# Tuning a nanobody against a CopG family regulator

The target was a CopG family transcriptional regulator from Planococcus.

Target sequence: MSKIEPKRLNKQPVEWELSELARNTVKHFSEYSERSEEAIVGRLIIGLLEDEDFVDWVRNKKNNKRILKELGLKLNDDL

Starting nanobody, numbered sequentially along the chain: QVQLQESGGGLVMTGGSLRLSCAVSGRTDTIKIIAWFRQAPGKEREFVSGMLWKTGLTYSADSVKDRFTISRDKTKNTVYLQMNSLKPEDTAVYYCAAALRLSDGLRTSPSEYDYWGQGTQVTVSS

A model of the two together, with the target as the first chain:
């Protein structure tokens, strides 16, 4: 790695209770796609950043800069 | 299929500003992330700044995050890179790129981008 960009590049376990349907869905999708279950779930979760209502909720929060800093993101309107 | 065309490069003095444009056309509904990369002579192409297409959330490399801003004019399908406080080390060919898929993180590697523009030269002199 010739360039170092200080990002939170880590994977840590999470402790969630998921329904049987959810667990079996990701299990079989992993088999179909030949991707790990964690990669599939991670991608779906990052997809929440495409939810316009969620991003609007963030935009309207008083002091939303803390949320954005934790995500490593900025709103387009921050200028 | 997505087409990208950069413009706005040129020669600028240290401390100056420049705005790059990227005209985006084709199947723009398929884009997940649009980003700027740059490549200095003899170096690898490196991530500069990116934006989630649908929501406008942005992220930038630490070296430019306080000086460069990516933005988009939705009415013109044009993406911009506003570059302020330019330094000689910002000299590079700047590329616009589009990724059609998300991953479990924000995409900063050139290999994660599916479509590329031809590039525009930015030269910062002292």
């Amino acid at each position: 790695m010739s360039k170092i960009e200080p990002k939170r590049l880590n994977k840590q376990p999470v402790e969630w209770e998921l329904s049987e349907l959810a667990r079996n869905t990701v299990k079989h999708f992993s088999e179909y796609s030949e991707r790990s279950e964690e990669a599939i779930v991670g991608r779906l979760i990052i997809g929440l950043l495409e939810d316009e209502d969620f991003v609007d909720w963030v935009r309207n929060k008083k002091n939303n800069k803390r949320i954005l800093k934790e995500l490593g993101l900025k709103l387009n309107d921050d200028l | 299929q997505v087409q990208l065309q950069e413009s706005g490069g040129g020669l600028v003095m240290t401390g100056g500003s420049l705005r790059l444009s990227c005209a985006v056309s084709g199947r723009t509904d398929t884009i997940k992330i649009i980003a700027w990369f740059r490549q200095a002579p003899g170096k690898e192409r490196e991530f500069v700044s990116g934006m989630l297409w649908k929501t406008g959330l942005t992220y930038s490399a630490d070296s430019v995050k306080d000086r460069f801003t990516i933005s988009r004019d939705k009415t013109k399908n044009t993406v911009y890179l506003q570059m302020n406080s330019l330094k000689p080390e910002d000299t590079a060919v700047y590329y616009c790129a589009a990724a059609l898929r998300l991953s479990d993180g924000l995409r900063t590697s050139p290999s994660e981008y599916d479509y590329w523009g031809q590039g525009t030269q930015v030269t910062v002199s002292s």

All structures and binding outcomes here were computed, and none came from an assay.

## Round 1: Lys54Ser/Asp104Tyr

Computationally, the binder carrying Lys54Ser/Asp104Tyr bound far worse than its parent, the starting design. Lys54 had rested against the target's Glu50 and Glu52, while Asp104 had formed a salt bridge with target Lys11 and touched Gly42. The variant could not be placed reliably, so neither substitution could be singled out.

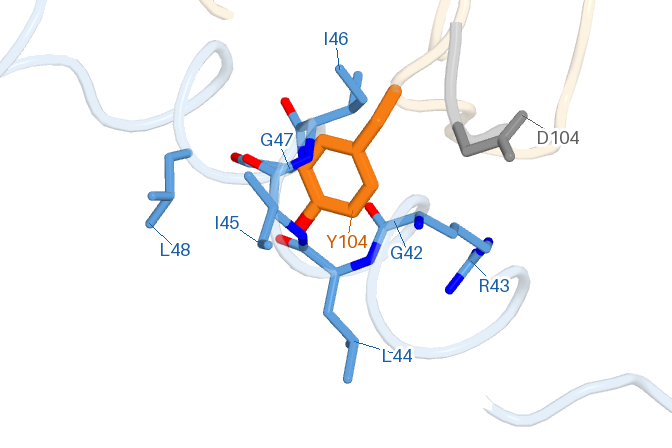
Asp104Tyr overlaid on the parent's pose near target residues Gly42 to Leu48, with the old side chain gray, the new one orange and the target blue. In every panel, a dashed line is a polar contact in that particular model; some don't hold up in repeat predictions, and the text doesn't count them.

## Round 2: Ser103Gln

Ser103Gln seemed to leave predicted affinity where it was, and the parent stayed. Both side chains only grazed the target's Arg43 and Ile46 from CDR3. Elsewhere, binder Asp104 lost its salt bridge to target Lys11, hinting that this pairing was dispensable.

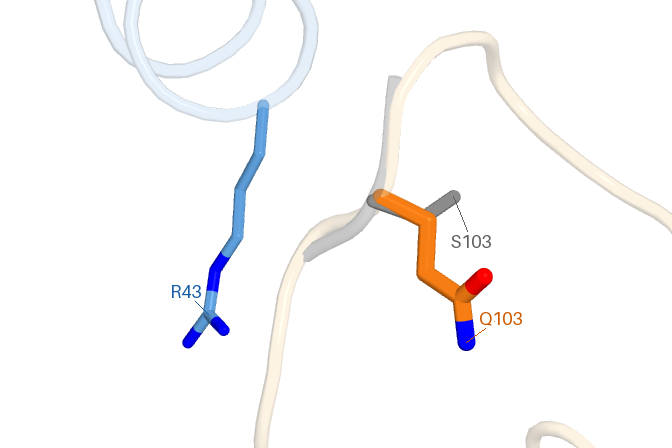
Ser103Gln beside the target's Arg43.

## Round 3: Gly56Ser/Leu102Ile

Following Gly56Ser/Leu102Ile, the target was predicted to be bound less well than by the parent. In CDR2, Ser56 gained a backbone hydrogen bond with target Asn76. In CDR3, Ile102 still met target Ile46 but lost leucine's contact with Glu50 and its backbone hydrogen bond to Arg43. Those losses may have outweighed the new bond.

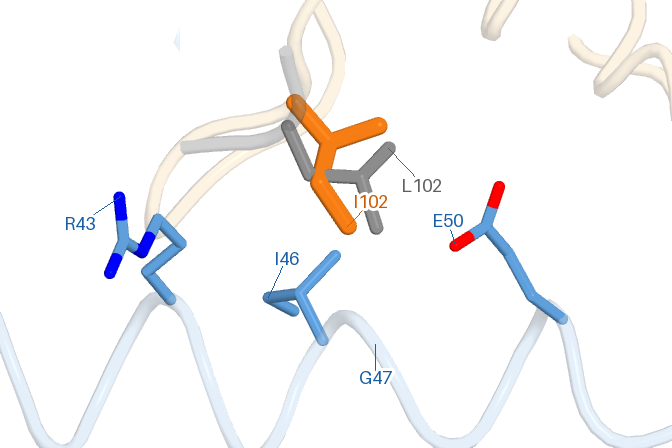
Leu102Ile with the target's Arg43, Ile46, Gly47 and Glu50.

## Round 4: Tyr59Asn/Leu102Arg

Introduced into the parent, Tyr59Asn/Leu102Arg produced a large loss in modelled binding. Tyr59 had leaned on target Leu73, and Leu102 on target Ile46 and Glu50. No dependable complex emerged, possibly because polar groups now faced two hydrophobic spots.

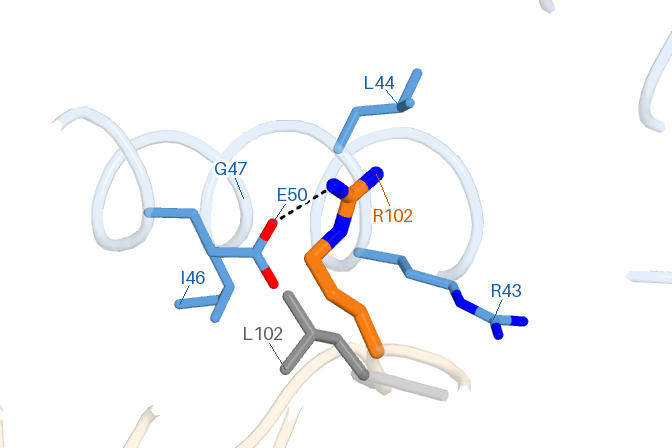
Leu102Arg near the target's Arg43, Ile46 and Glu50.

## Round 5: Lys32Asn/Leu52Ile

With Lys32Asn/Leu52Ile, binding dropped sharply, according to the model. In CDR1, Lys32's salt bridge to target Glu50 became a hydrogen bond, while Ile52 preserved the contact with target Leu49. The binder also lost Leu102's hydrogen bond to target Arg43 and Leu106's contact with target Leu73. The missing charge was a plausible cause, though it was not tested alone here.

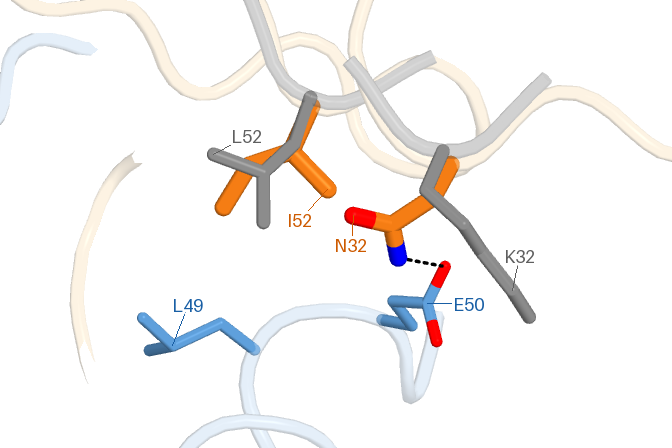
Lys32Asn and Leu52Ile with the target's Leu49 and Glu50.

## Round 6: Lys32Arg/Arg107Ser

The model indicated that Lys32Arg/Arg107Ser strengthened the interface, and this variant became the parent. Arg32 kept the salt bridge to target Glu50, despite approaching the target's positively charged Arg43. Binder position 107 made no lasting contact before or after. Arginine's broad charged group may have suited Glu50 better, but the contacts did not reveal which substitution helped.

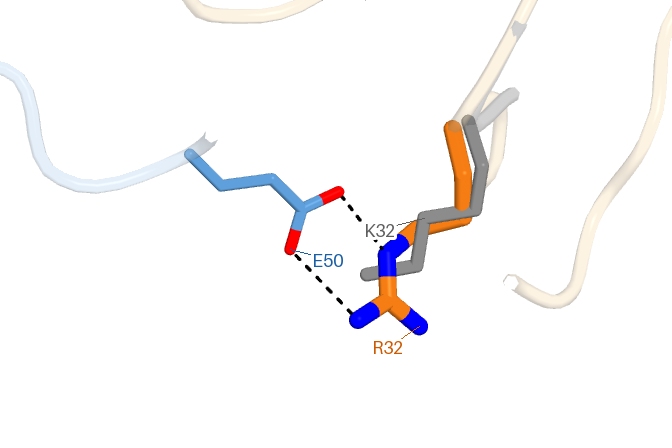
Lys32Arg beside the target's Glu50.

## Round 7: Gly105Thr/Leu106Gly

In the calculations, the binder carrying Gly105Thr/Leu106Gly compared unfavorably with the parent. Gly105 had only brushed target Ile46, whereas Thr105 settled against target Leu9. Removing the Leu106 side chain, however, gave up the contact with target Leu73, probably the more valuable one.

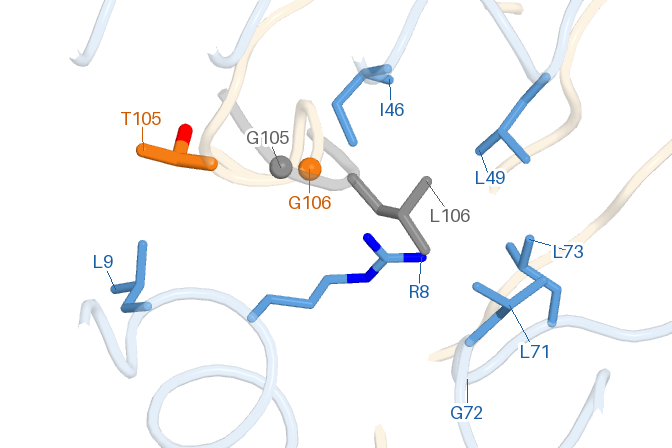
Gly105Thr and Leu106Gly with target residues including Arg8, Leu9, Ile46 and Leu73.

## Round 8: Leu102Lys

Leu102Lys appeared to leave predicted affinity far lower, with no trustworthy binding geometry. Leucine had covered Ile46 and Glu50 on a target helix. Although lysine might have paired with that glutamate, this single substitution suggested that hydrophobic contact mattered more here.

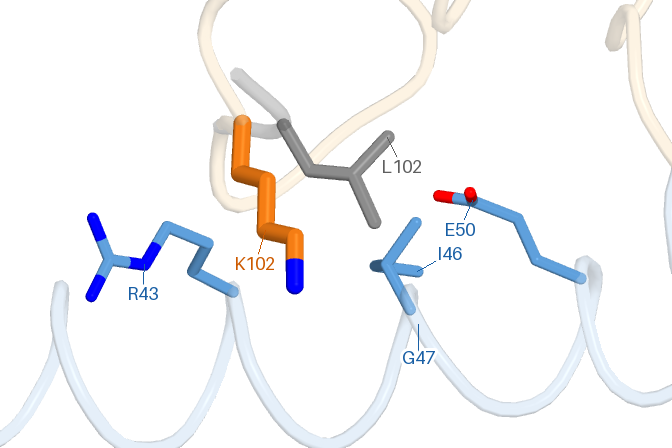
Leu102Lys with the target's Arg43, Ile46, Gly47 and Glu50.

## Round 9: Arg32Gln

After Arg32Gln, the target was expected to be bound far more weakly than by the parent. Glutamine offered target Glu50 a hydrogen bond in place of a salt bridge, and a new contact between binder Leu106 and target Leu49 did not compensate. Echoing round 5, this pointed to a need for positive charge at position 32.

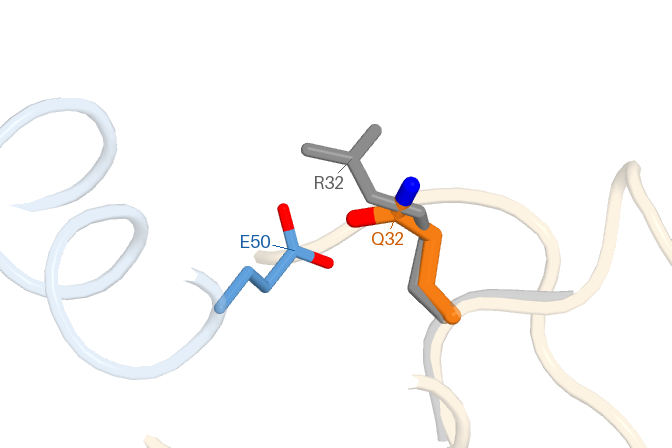
Arg32Gln beside the target's Glu50.

## Round 10: Thr58Tyr

Placed in the parent, Thr58Tyr produced a gain in predicted binding and was carried forward. This CDR2 position kept its backbone hydrogen bond with target Lys74. Threonine had lain against only Asn76 in that target loop, but tyrosine spread across Lys74, Leu75 and Asn76, and the wider coverage likely explained the gain. The binder's own Lys74 also formed a salt bridge with target Glu52.

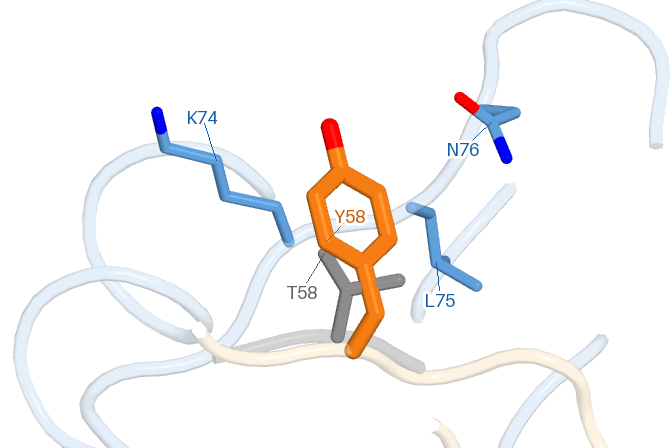
Thr58Tyr with the target's Lys74, Leu75 and Asn76.

## Round 11: Leu57Gln/Ser103Asp

When Leu57Gln/Ser103Asp was tried, modelled binding fell steeply and the binder's placement became uncertain. Leu57 had nestled among the target's Leu49, Val55, Leu73 and Leu75, while Ser103 had hardly reached the target. A polar amide in that hydrophobic cluster was the likelier culprit, although the new aspartate could have contributed.

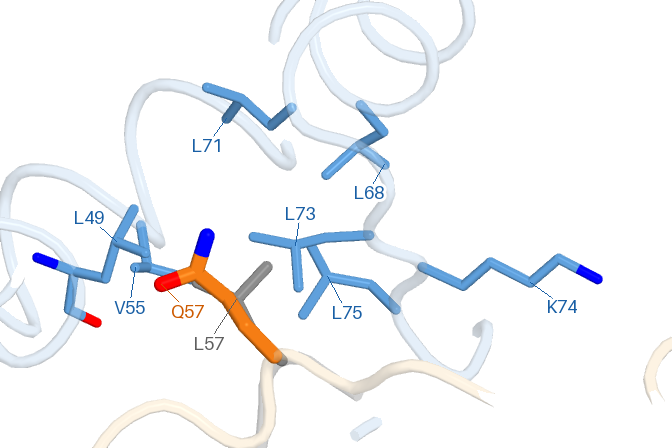
Leu57Gln overlaid on the parent's pose, among target residues including Leu49, Val55, Leu73 and Leu75.

## Round 12: Leu106Val

According to the model, Leu106Val weakened the interface. Valine, apparently too short, lost target Leu73 and merely skimmed Arg8. Binder Tyr59 also came away from Leu73, and binder Asp104 from the target's Lys11 and Gly42.

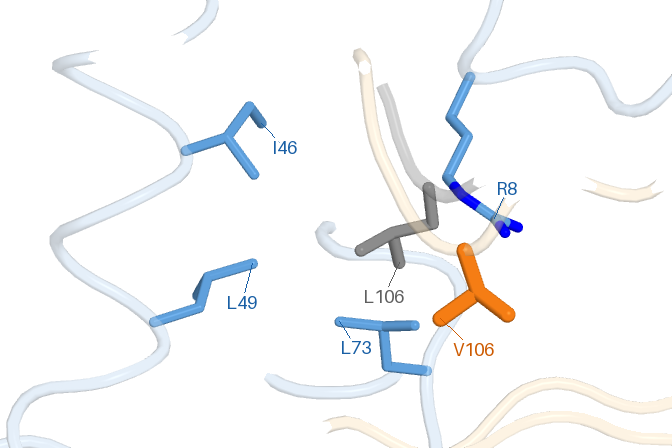
Leu106Val with the target's Arg8, Ile46, Leu49 and Leu73.

## Round 13: Arg32Lys/Tyr58Ser

Computationally, the Arg32Lys/Tyr58Ser binder bound less well than the parent. Lys32 maintained the salt bridge to target Glu50. Ser58 retained the backbone hydrogen bond but lost the ring's packing along target Lys74 to Asn76, and the bridge from binder Lys74 to target Glu52 vanished. This fitted a role for the ring, though both substitutions may have mattered.

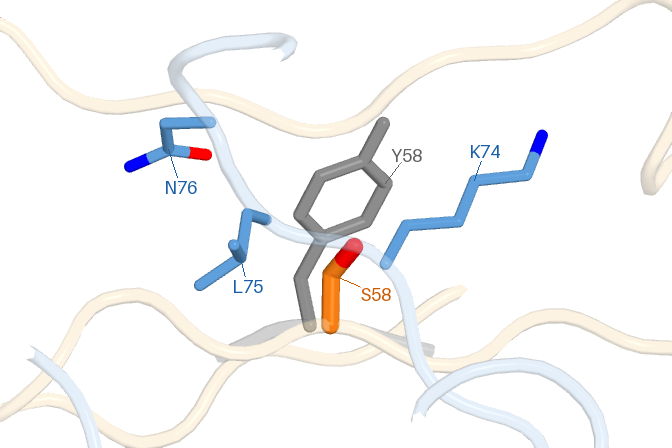
Tyr58Ser with the target's Lys74, Leu75 and Asn76.

## Round 14: Arg32Ile/Arg101Phe

Arg32Ile/Arg101Phe seemed to leave computed affinity much lower. Ile32 touched target Glu50 without a salt bridge, and binder Leu102 lost contact with that glutamate. Phe101 lay against target Arg43, as arginine had. Removing two positive charges near Arg43 should have eased repulsion, but any relief was apparently too small to offset the lost bridge.

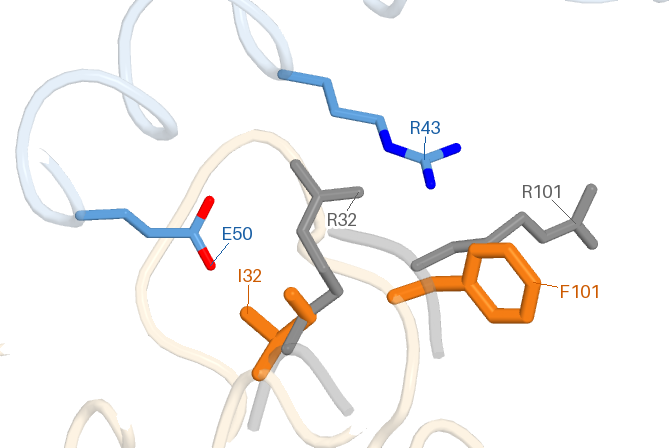
Arg32Ile and Arg101Phe with the target's Arg43 and Glu50.

## Round 15: Ser103Gln/Leu106Tyr

Following Ser103Gln/Leu106Tyr, the target was predicted to be bound better, making this variant the parent. Tyr106 kept leucine's contact with target Leu73, reached Gly72 and hydrogen-bonded to the backbone of Leu71. Gln103 remained marginal at the interface and had been neutral in round 2, so the tyrosine probably supplied the gain.

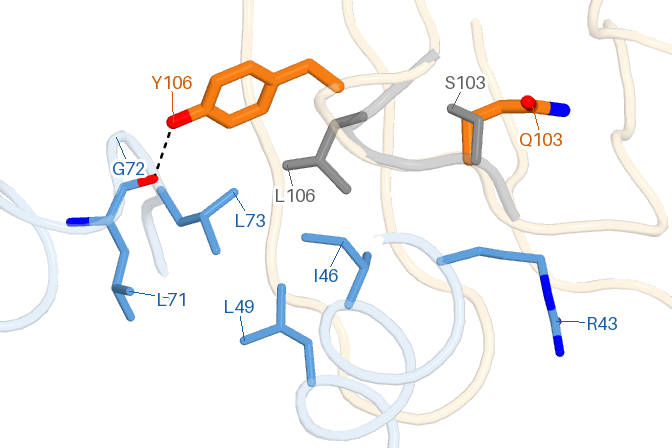
Ser103Gln and Leu106Tyr with target residues including Arg43, Leu71, Gly72 and Leu73.

## Round 16: Thr55Asn/Gly105Ile

Added to the parent, Thr55Asn/Gly105Ile caused a large loss in predicted binding. Asn55 kept threonine's links to the target's Leu49 backbone and Val55 and gained a hydrogen bond with Arg59, but lost Glu50 and Glu52. Ile105 found no stable partner. Binder Tyr106 shifted its contacts and Leu57 lost target Leu49, suggesting disturbed hydrophobic packing.

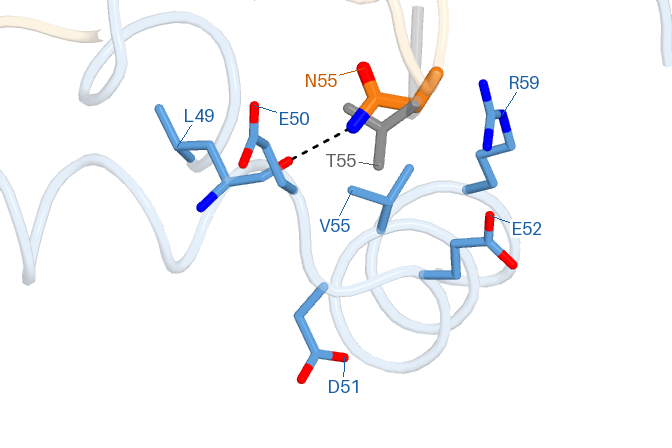
Thr55Asn with target residues including Leu49, Glu50, Glu52, Val55 and Arg59.

## Round 17: Leu52Arg

With Leu52Arg, binding dropped in the model. Both CDR2 side chains rested on target Leu49, so the contacts did not explain the decline. Bringing a charge to a hydrophobic surface may have been costly.

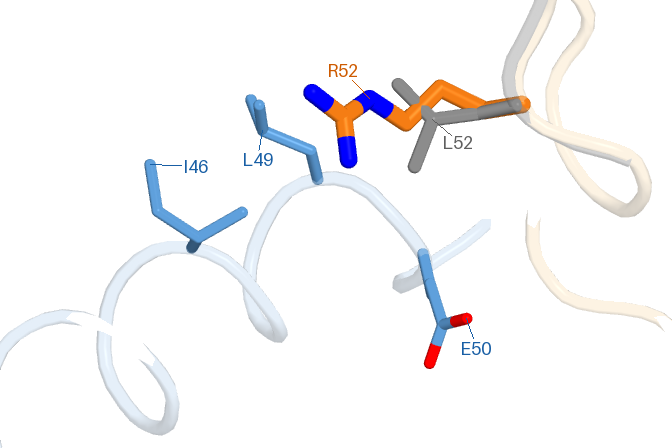
Leu52Arg with the target's Ile46, Leu49 and Glu50.

## The best design and what the target wanted

The best design came from round 15 and combined Lys32Arg/Thr58Tyr/Ser103Gln/Leu106Tyr/Arg107Ser. It was predicted to bind far better than the starting nanobody, with a confidently modelled interface.

Final sequence: QVQLQESGGGLVMTGGSLRLSCAVSGRTDTIRIIAWFRQAPGKEREFVSGMLWKTGLYYSADSVKDRFTISRDKTKNTVYLQMNSLKPEDTAVYYCAAALRLQDGYSTSPSEYDYWGQGTQVTVSS

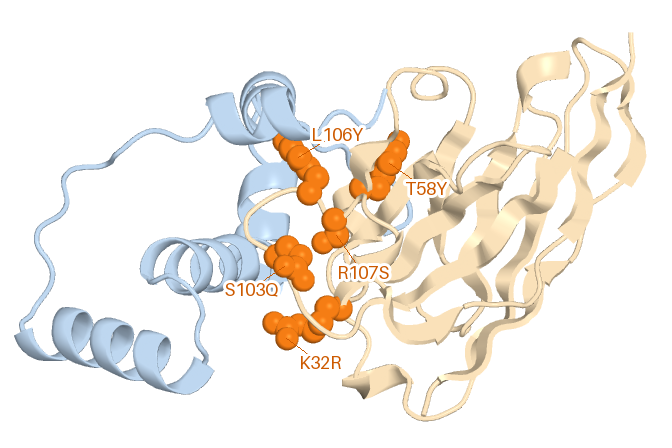
The final complex, with the target pale blue, the binder pale orange and side chains that differ from the start as orange spheres.

The predictions favored a positive charge at binder position 32, opposite target Glu50, with arginine in the best design. They also favored three binder leucines: Leu52 on target Leu49, Leu57 in the cluster of Leu49, Val55, Leu73 and Leu75, and Leu102 on Ile46. Binder Thr55 and Tyr59 looked worth keeping, although neither was changed alone.

Along the target loop from Leu71 to Asn76, the predictions preferred tyrosines at binder positions 58 and 106, which combined broad packing with hydrogen bonds to the target's backbone. They disfavored designs with a neutral residue at 32, a positive charge at 52 or 102, a polar residue at 57, or a small side chain at 58 or 106.